Scientist: How does a small helical binder hold on to a surface where long, positively charged side chains lie among small and nonpolar ones? That is the problem on this mostly strand-built face of the bacterial nucleoid protein Hbs.

The target sequence is: MNKTELIDHIAQQADISKAAAGRALDAVIGGVKGTLKKGGSVTLVGFGTFAVGKRTARTGRNPRTGAAIKIKAAKVPKFRPGKALKDALN

The starting minibinder is: SNEMAIAMESARKYLSGEAAREFVSLARRFLEAEDAGDDERSGRLFDEGLKRFPDAFDEMDDRLEQ

Structure prediction before any mutation:
């Protein structure tokens, strides 16, 4: 399922236009991205939490070649599924 | 529990002293909130853990989700 198909699903399930569904979905994506950029988190009860992790700078090894590699520090997006979402898969 | 064993192993790998004790306390509260289905509390603890203990909490989270 791609973004267009998800918009169609939202429009059908919420009984709104595809245009309105598209704007709503864009607002959700923008809200999550903007919040994470500011160092906040977003919790959707029954679904999960979007937060920011940090990969610290270190020297690692390429597992295929054994060669030393430098791993730069970076902020990384993280998602932790809630119980209801995990239970839905099993 | 196996989940607390994972948390304690991550603490030993990345932390010592007071920091390790604080991480283990936070991890316990996080896992309790998850078991209770309290997404507001587990979400706050997830964010706090990643901010305060980025290496230890990230490894614990990865191992919990294997």

Colleague: The starting design sets acidic groups against the target's K78, R80 and K86, and lays its own F46 and L50 across the strands. Every structure and outcome here is a computed prediction, untested by experiment. Each round is compared with the best design so far.

Scientist: What does L64A do, in the binder's fourth helix?

Colleague: It brings a large predicted gain and is kept. Leucine rested against the target's R80, which alanine hardly reaches. The binder's E3 gains a salt bridge to R80, and its D58 and D61 settle against the target's K78, while E65 loses its bridge to R80 and F46 leaves the target's F79. Removing bulk may let the charged groups arrange themselves better.

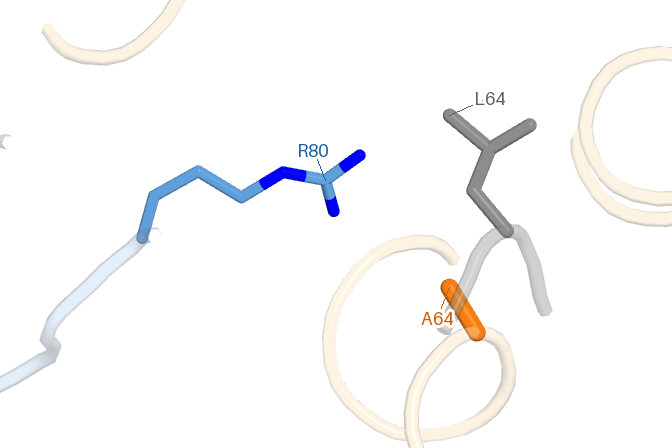
L64A beside the target's R80, with the old side chain gray, the new one orange and target residues blue. Each close-up shows one of several predicted models, with close polar atoms joined by dashes; the text goes by what most predictions agree on, which may be fewer bonds.

Scientist: And D35E, in the second helix?

Colleague: Predicted binding is essentially unchanged, so D35 stays. Either acid only grazes the target's K83, and the extra length finds no new partner.

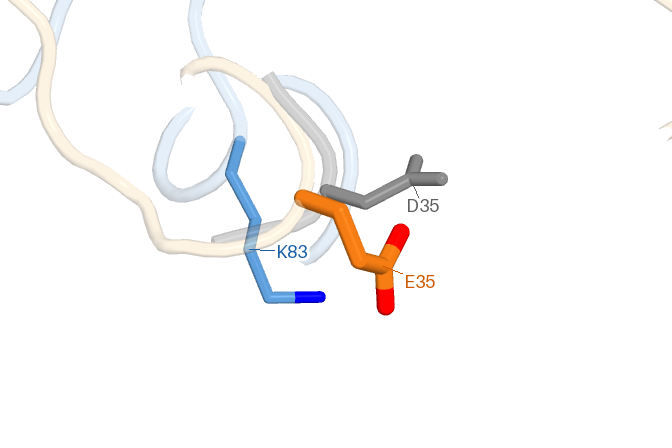
D35E near the target's K83.

Scientist: What about E40L with F46Y, both in the third helix?

Colleague: The pair comes out ahead in the prediction, and both are carried forward. Leucine keeps glutamate's contact with the target's V45 and adds T43. Tyrosine covers the target's T49, A51, K78 and R80, as phenylalanine did, while the binder's D58 stops packing against K78. A nonpolar side chain plausibly suits valine better than a charged one, but neither change can be credited alone.

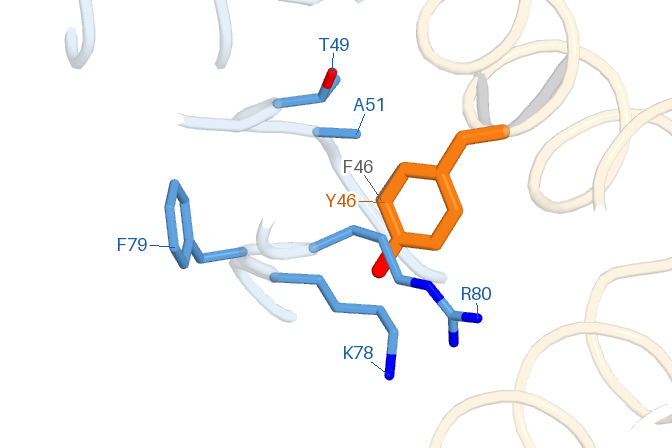
F46Y among the target's T49, A51, K78, F79 and R80.

Scientist: How does E34Q fare, in the second helix?

Colleague: The modelled interaction gets much weaker. Glutamate formed a salt bridge with the target's R80. Glutamine lies against R80 and hydrogen-bonds to it and to the backbone of P81, but these neutral contacts apparently cannot replace the charge.

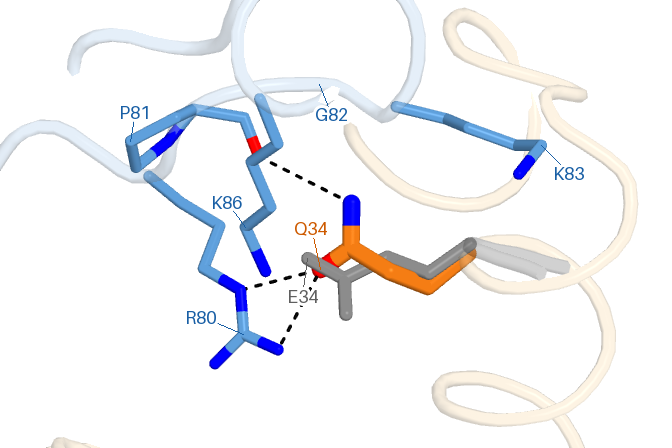
E34Q with the target's R80, P81, K83 and K86.

Scientist: What happens with L50I, in the third helix?

Colleague: There is a large predicted loss. Leucine sat against the target's G53 and K78, and with isoleucine the binder has no reliable placement. Branching next to the backbone may fit this spot poorly, and it is also less favorable in a helix.

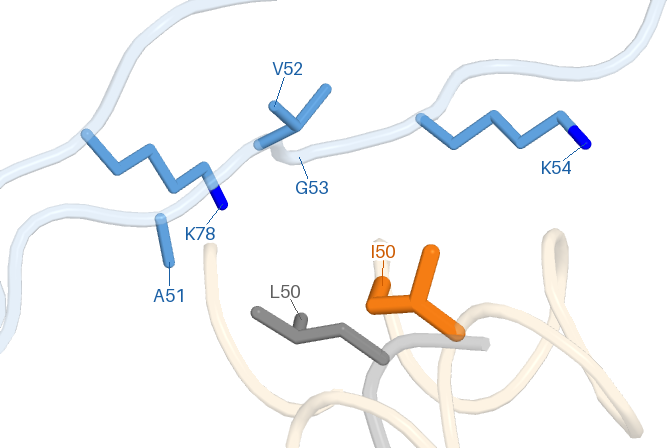
L50I near the target's A51, G53 and K78.

Scientist: Suppose Y46E is combined with D61E, in the fourth helix?

Colleague: Predicted binding is greatly reduced. Tyrosine spanned the target's T49, A51, K78 and R80, and aspartate bridged K78 and R80. The variant's position is too uncertain to assign new contacts. Replacing a broad ring with a charge could be costly, though this round cannot separate the changes.

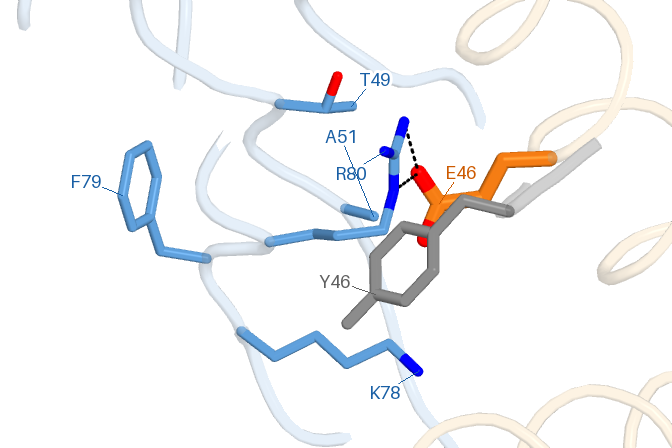
Y46E with the target's T49, A51, K78 and R80.

Scientist: What of E3N, in the first helix?

Colleague: It falls far behind in the prediction. Glutamate paired with the target's R80, and with the shorter, neutral asparagine no dependable binding arrangement emerges. That suggests the salt bridge helps locate the binder.

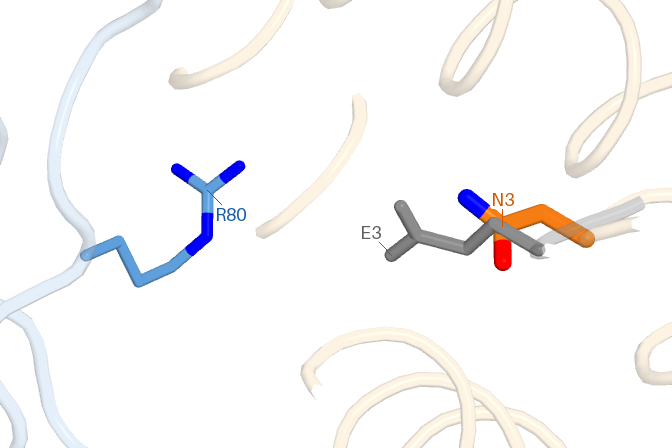
E3N beside the target's R80.

Scientist: And E3I together with L50S?

Colleague: The predicted loss is large, and the complex is poorly defined. Isoleucine cannot form glutamate's salt bridge to the target's R80, and small, polar serine offers little of the surface leucine laid on G53 and K78. Either or both could be responsible.

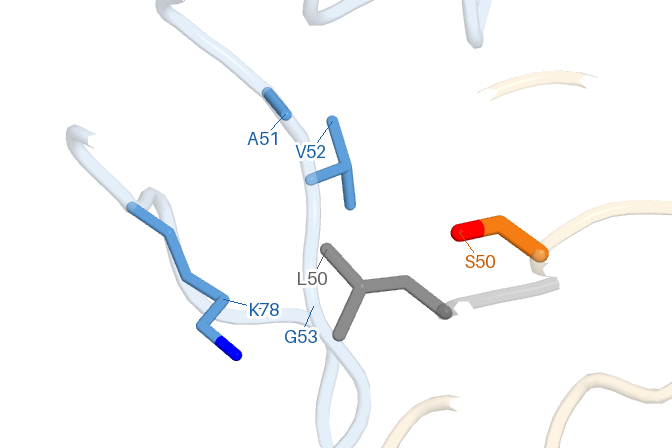
L50S near the target's A51, G53 and K78.

Scientist: How about D47M, in the third helix, with D61G?

Colleague: Together they make the modelled interaction far weaker. Methionine keeps aspartate's contact with the target's S41 and adds G40. Glycine gives up the salt bridges to K78 and R80 and scarcely meets R80. Losing that charge, and perhaps some helix stability, is a plausible cause, but methionine's part is unresolved.

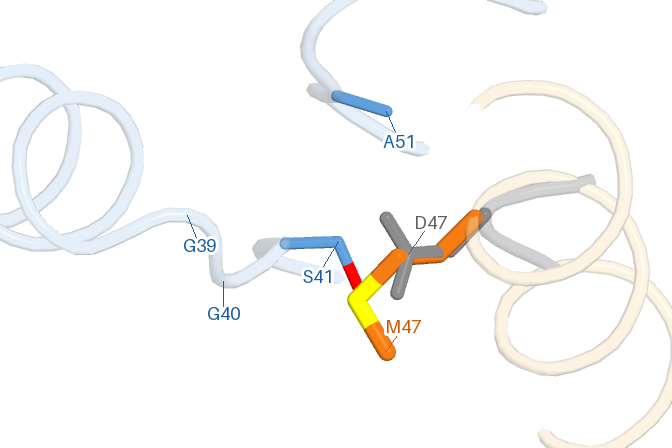
D47M by the target's G39, G40, S41 and A51.

Scientist: What does D62Y do, in the fourth helix?

Colleague: It sharply reduces predicted binding. Aspartate paired with the target's K78, whereas the tyrosine variant has no trustworthy placement. A bulky neutral ring seems a poor substitute for a small acid beside this lysine.

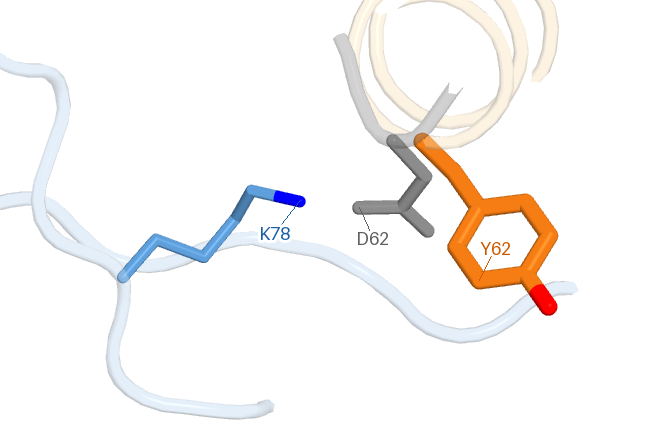
D62Y beside the target's K78.

Scientist: And E65M, near the end of that helix?

Colleague: Predicted binding is improved, and the change is kept. Glutamate had no lasting contact with the target by this stage, while methionine rests on the target's P81. A flexible, nonpolar side chain suits proline's ring, so the gain probably comes from putting an idle position to use.

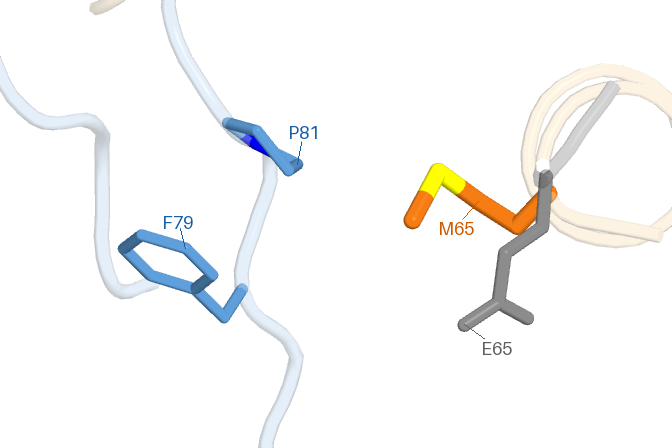
E65M near the target's F79 and P81.

Scientist: What happens with D61E by itself?

Colleague: That gives a large predicted loss. Glutamate still bridges the target's K78 and R80, but it packs against R80 where aspartate packed against K78. The binder's E34 also loses a salt bridge to the target's K86, and Y46 loses contact with K78. The charge is the same, so the added length probably disturbs the surrounding fit.

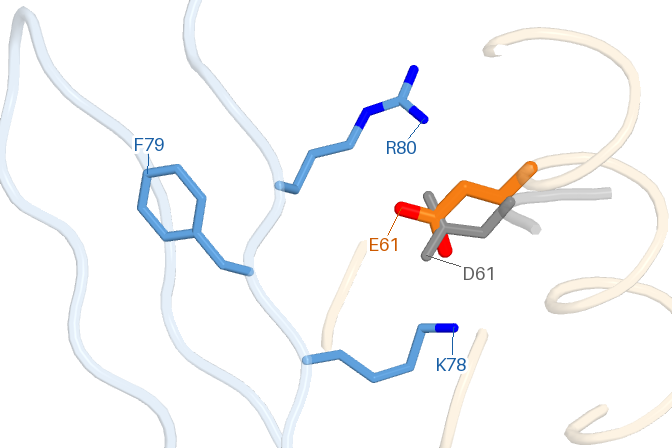
D61E with the target's K78, F79 and R80.

Scientist: How does E34L compare?

Colleague: It comes out far behind in the prediction. Glutamate bridged the target's R80 and K86, while leucine merely leans on R80. The binder's M65 gains contact with R80, but its E3 loses the salt bridge there. As with glutamine, touching the arginine seems no substitute for pairing with its charge.

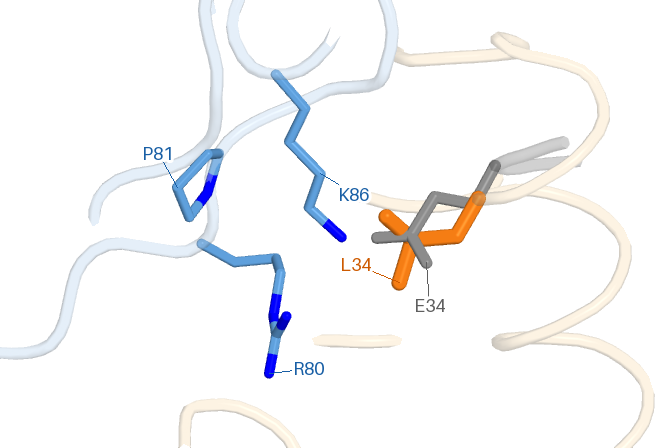
E34L with the target's R80, P81 and K86.

Scientist: What about L31Y, in the second helix?

Colleague: The modelled interaction weakens greatly. Both side chains only brush the target's R80, so their own contacts don't explain it. The binder's E3 does lose its bridge to R80, which hints at an indirect effect of the larger ring.

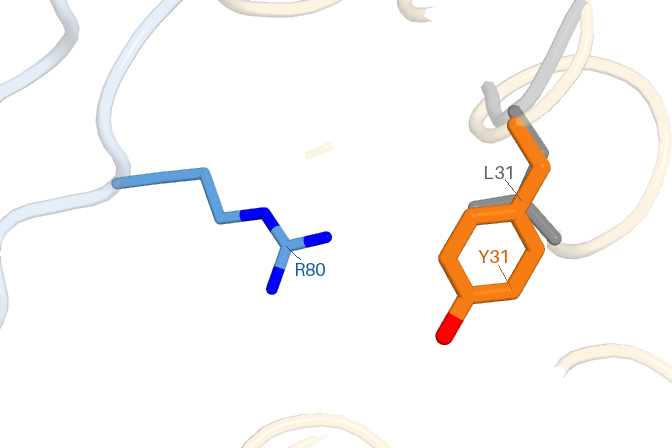
L31Y near the target's R80.

Scientist: And E34A?

Colleague: Predicted binding drops steeply. The salt bridges to the target's R80 and K86 disappear, and alanine just grazes K83. Polar, bulky and small neutral replacements have now all lost ground, which points to the negative charge as what matters here.

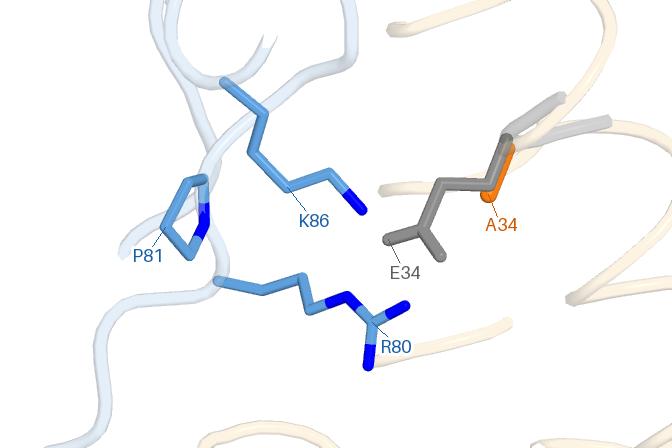
E34A with the target's R80, P81 and K86.

Scientist: What comes of G43S, in the binder's third helix?

Colleague: A large loss is predicted. Glycine made only glancing contact with the target's T43 and T49. Serine presses against T43 and hydrogen-bonds to it, but the binder's Y46 comes away from T49 and K78. Even a small side chain may hold the helix off the strands.

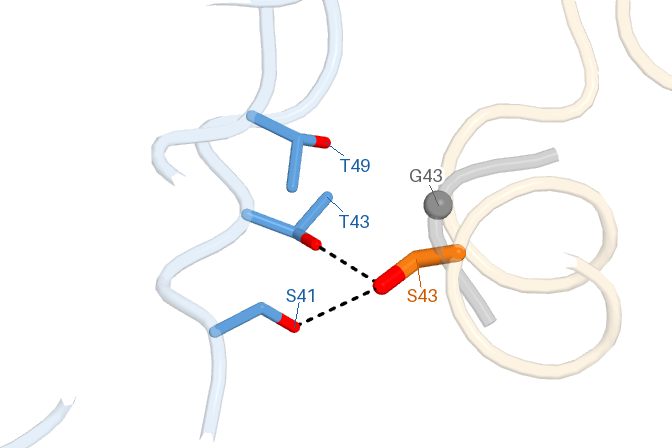
The binder's G43S near the target's S41, T43 and T49.

Scientist: How does Y46D do?

Colleague: It trails far behind in the prediction. Tyrosine covered the target's T49, A51, K78 and R80, and with aspartate the binding position is uncertain. Despite the positive charges nearby, this patch appears to need a broad surface that a short acid cannot supply.

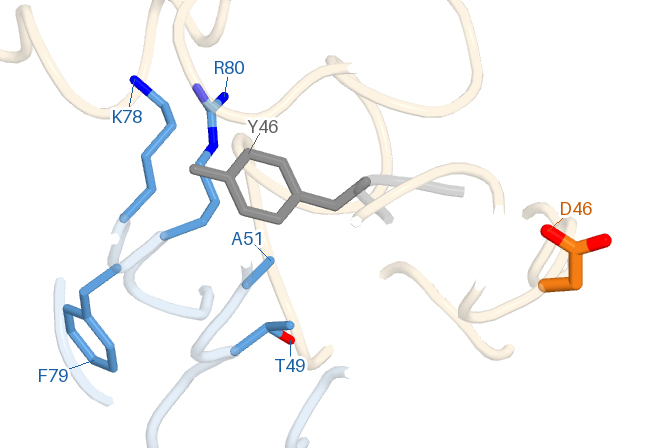
Y46D, laid onto the earlier design's pose, with the target's T49, A51, K78 and R80.

Scientist: And Y46L?

Colleague: Predicted binding is much reduced. Leucine retains tyrosine's contacts with the target's T49, A51 and R80 but misses K78. Being nonpolar seems insufficient, and a flat ring probably spans the patch better, lying along the lysine's hydrocarbon stem.

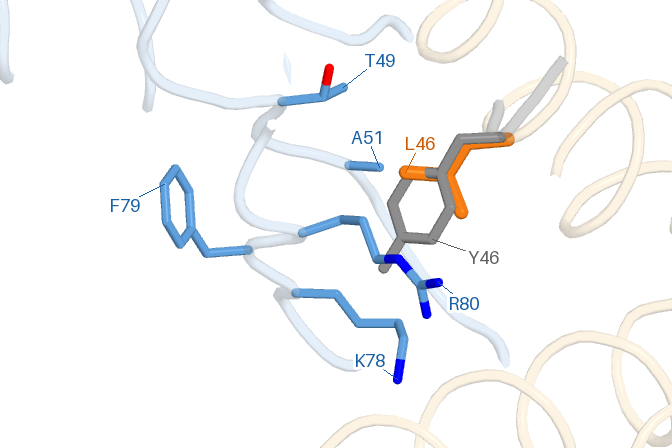
Y46L among the target's T49, A51, K78 and R80.

Scientist: Which design is best overall?

Colleague: The one carrying E40L, F46Y, L64A and E65M. It comes out far ahead of the start in the prediction, with a confidently modelled interface.

Its sequence is: SNEMAIAMESARKYLSGEAAREFVSLARRFLEAEDAGDDLRSGRLYDEGLKRFPDAFDEMDDRAMQ

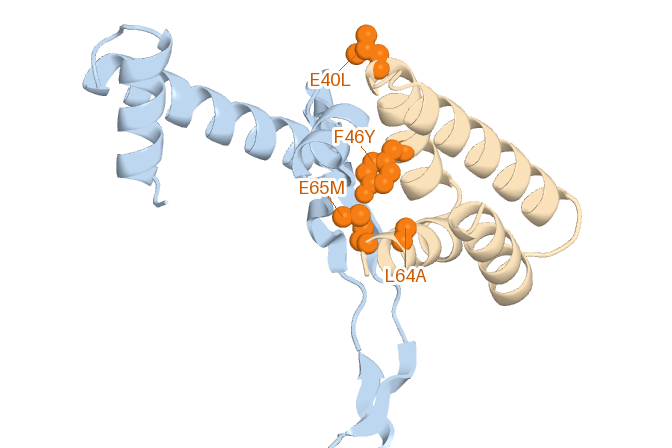
The final complex, with the target pale blue, the binder pale orange and side chains that differ from the start as orange spheres.

Scientist: So what does this target want from a binder?

Colleague: The predictions favor acids around the target's K78, R80 and K86: glutamate at binder positions 3 and 34, and aspartate at 61 and 62. Against the strands they favor an aromatic ring at 46, leucine at 50 and glycine at 43. At the edges they favor a small residue at 64 and methionine at 65, against the target's P81. Leucine at 40, facing the target's V45, is supported only in combination with tyrosine at 46.

They argue against neutralizing those acids, lengthening the one at 61, replacing the ring at 46 with an acid or leucine, putting isoleucine at 50, or adding bulk at 31 or 43. In these models, a new contact is seldom worth disturbing the salt bridges or the ring's fit across the strands.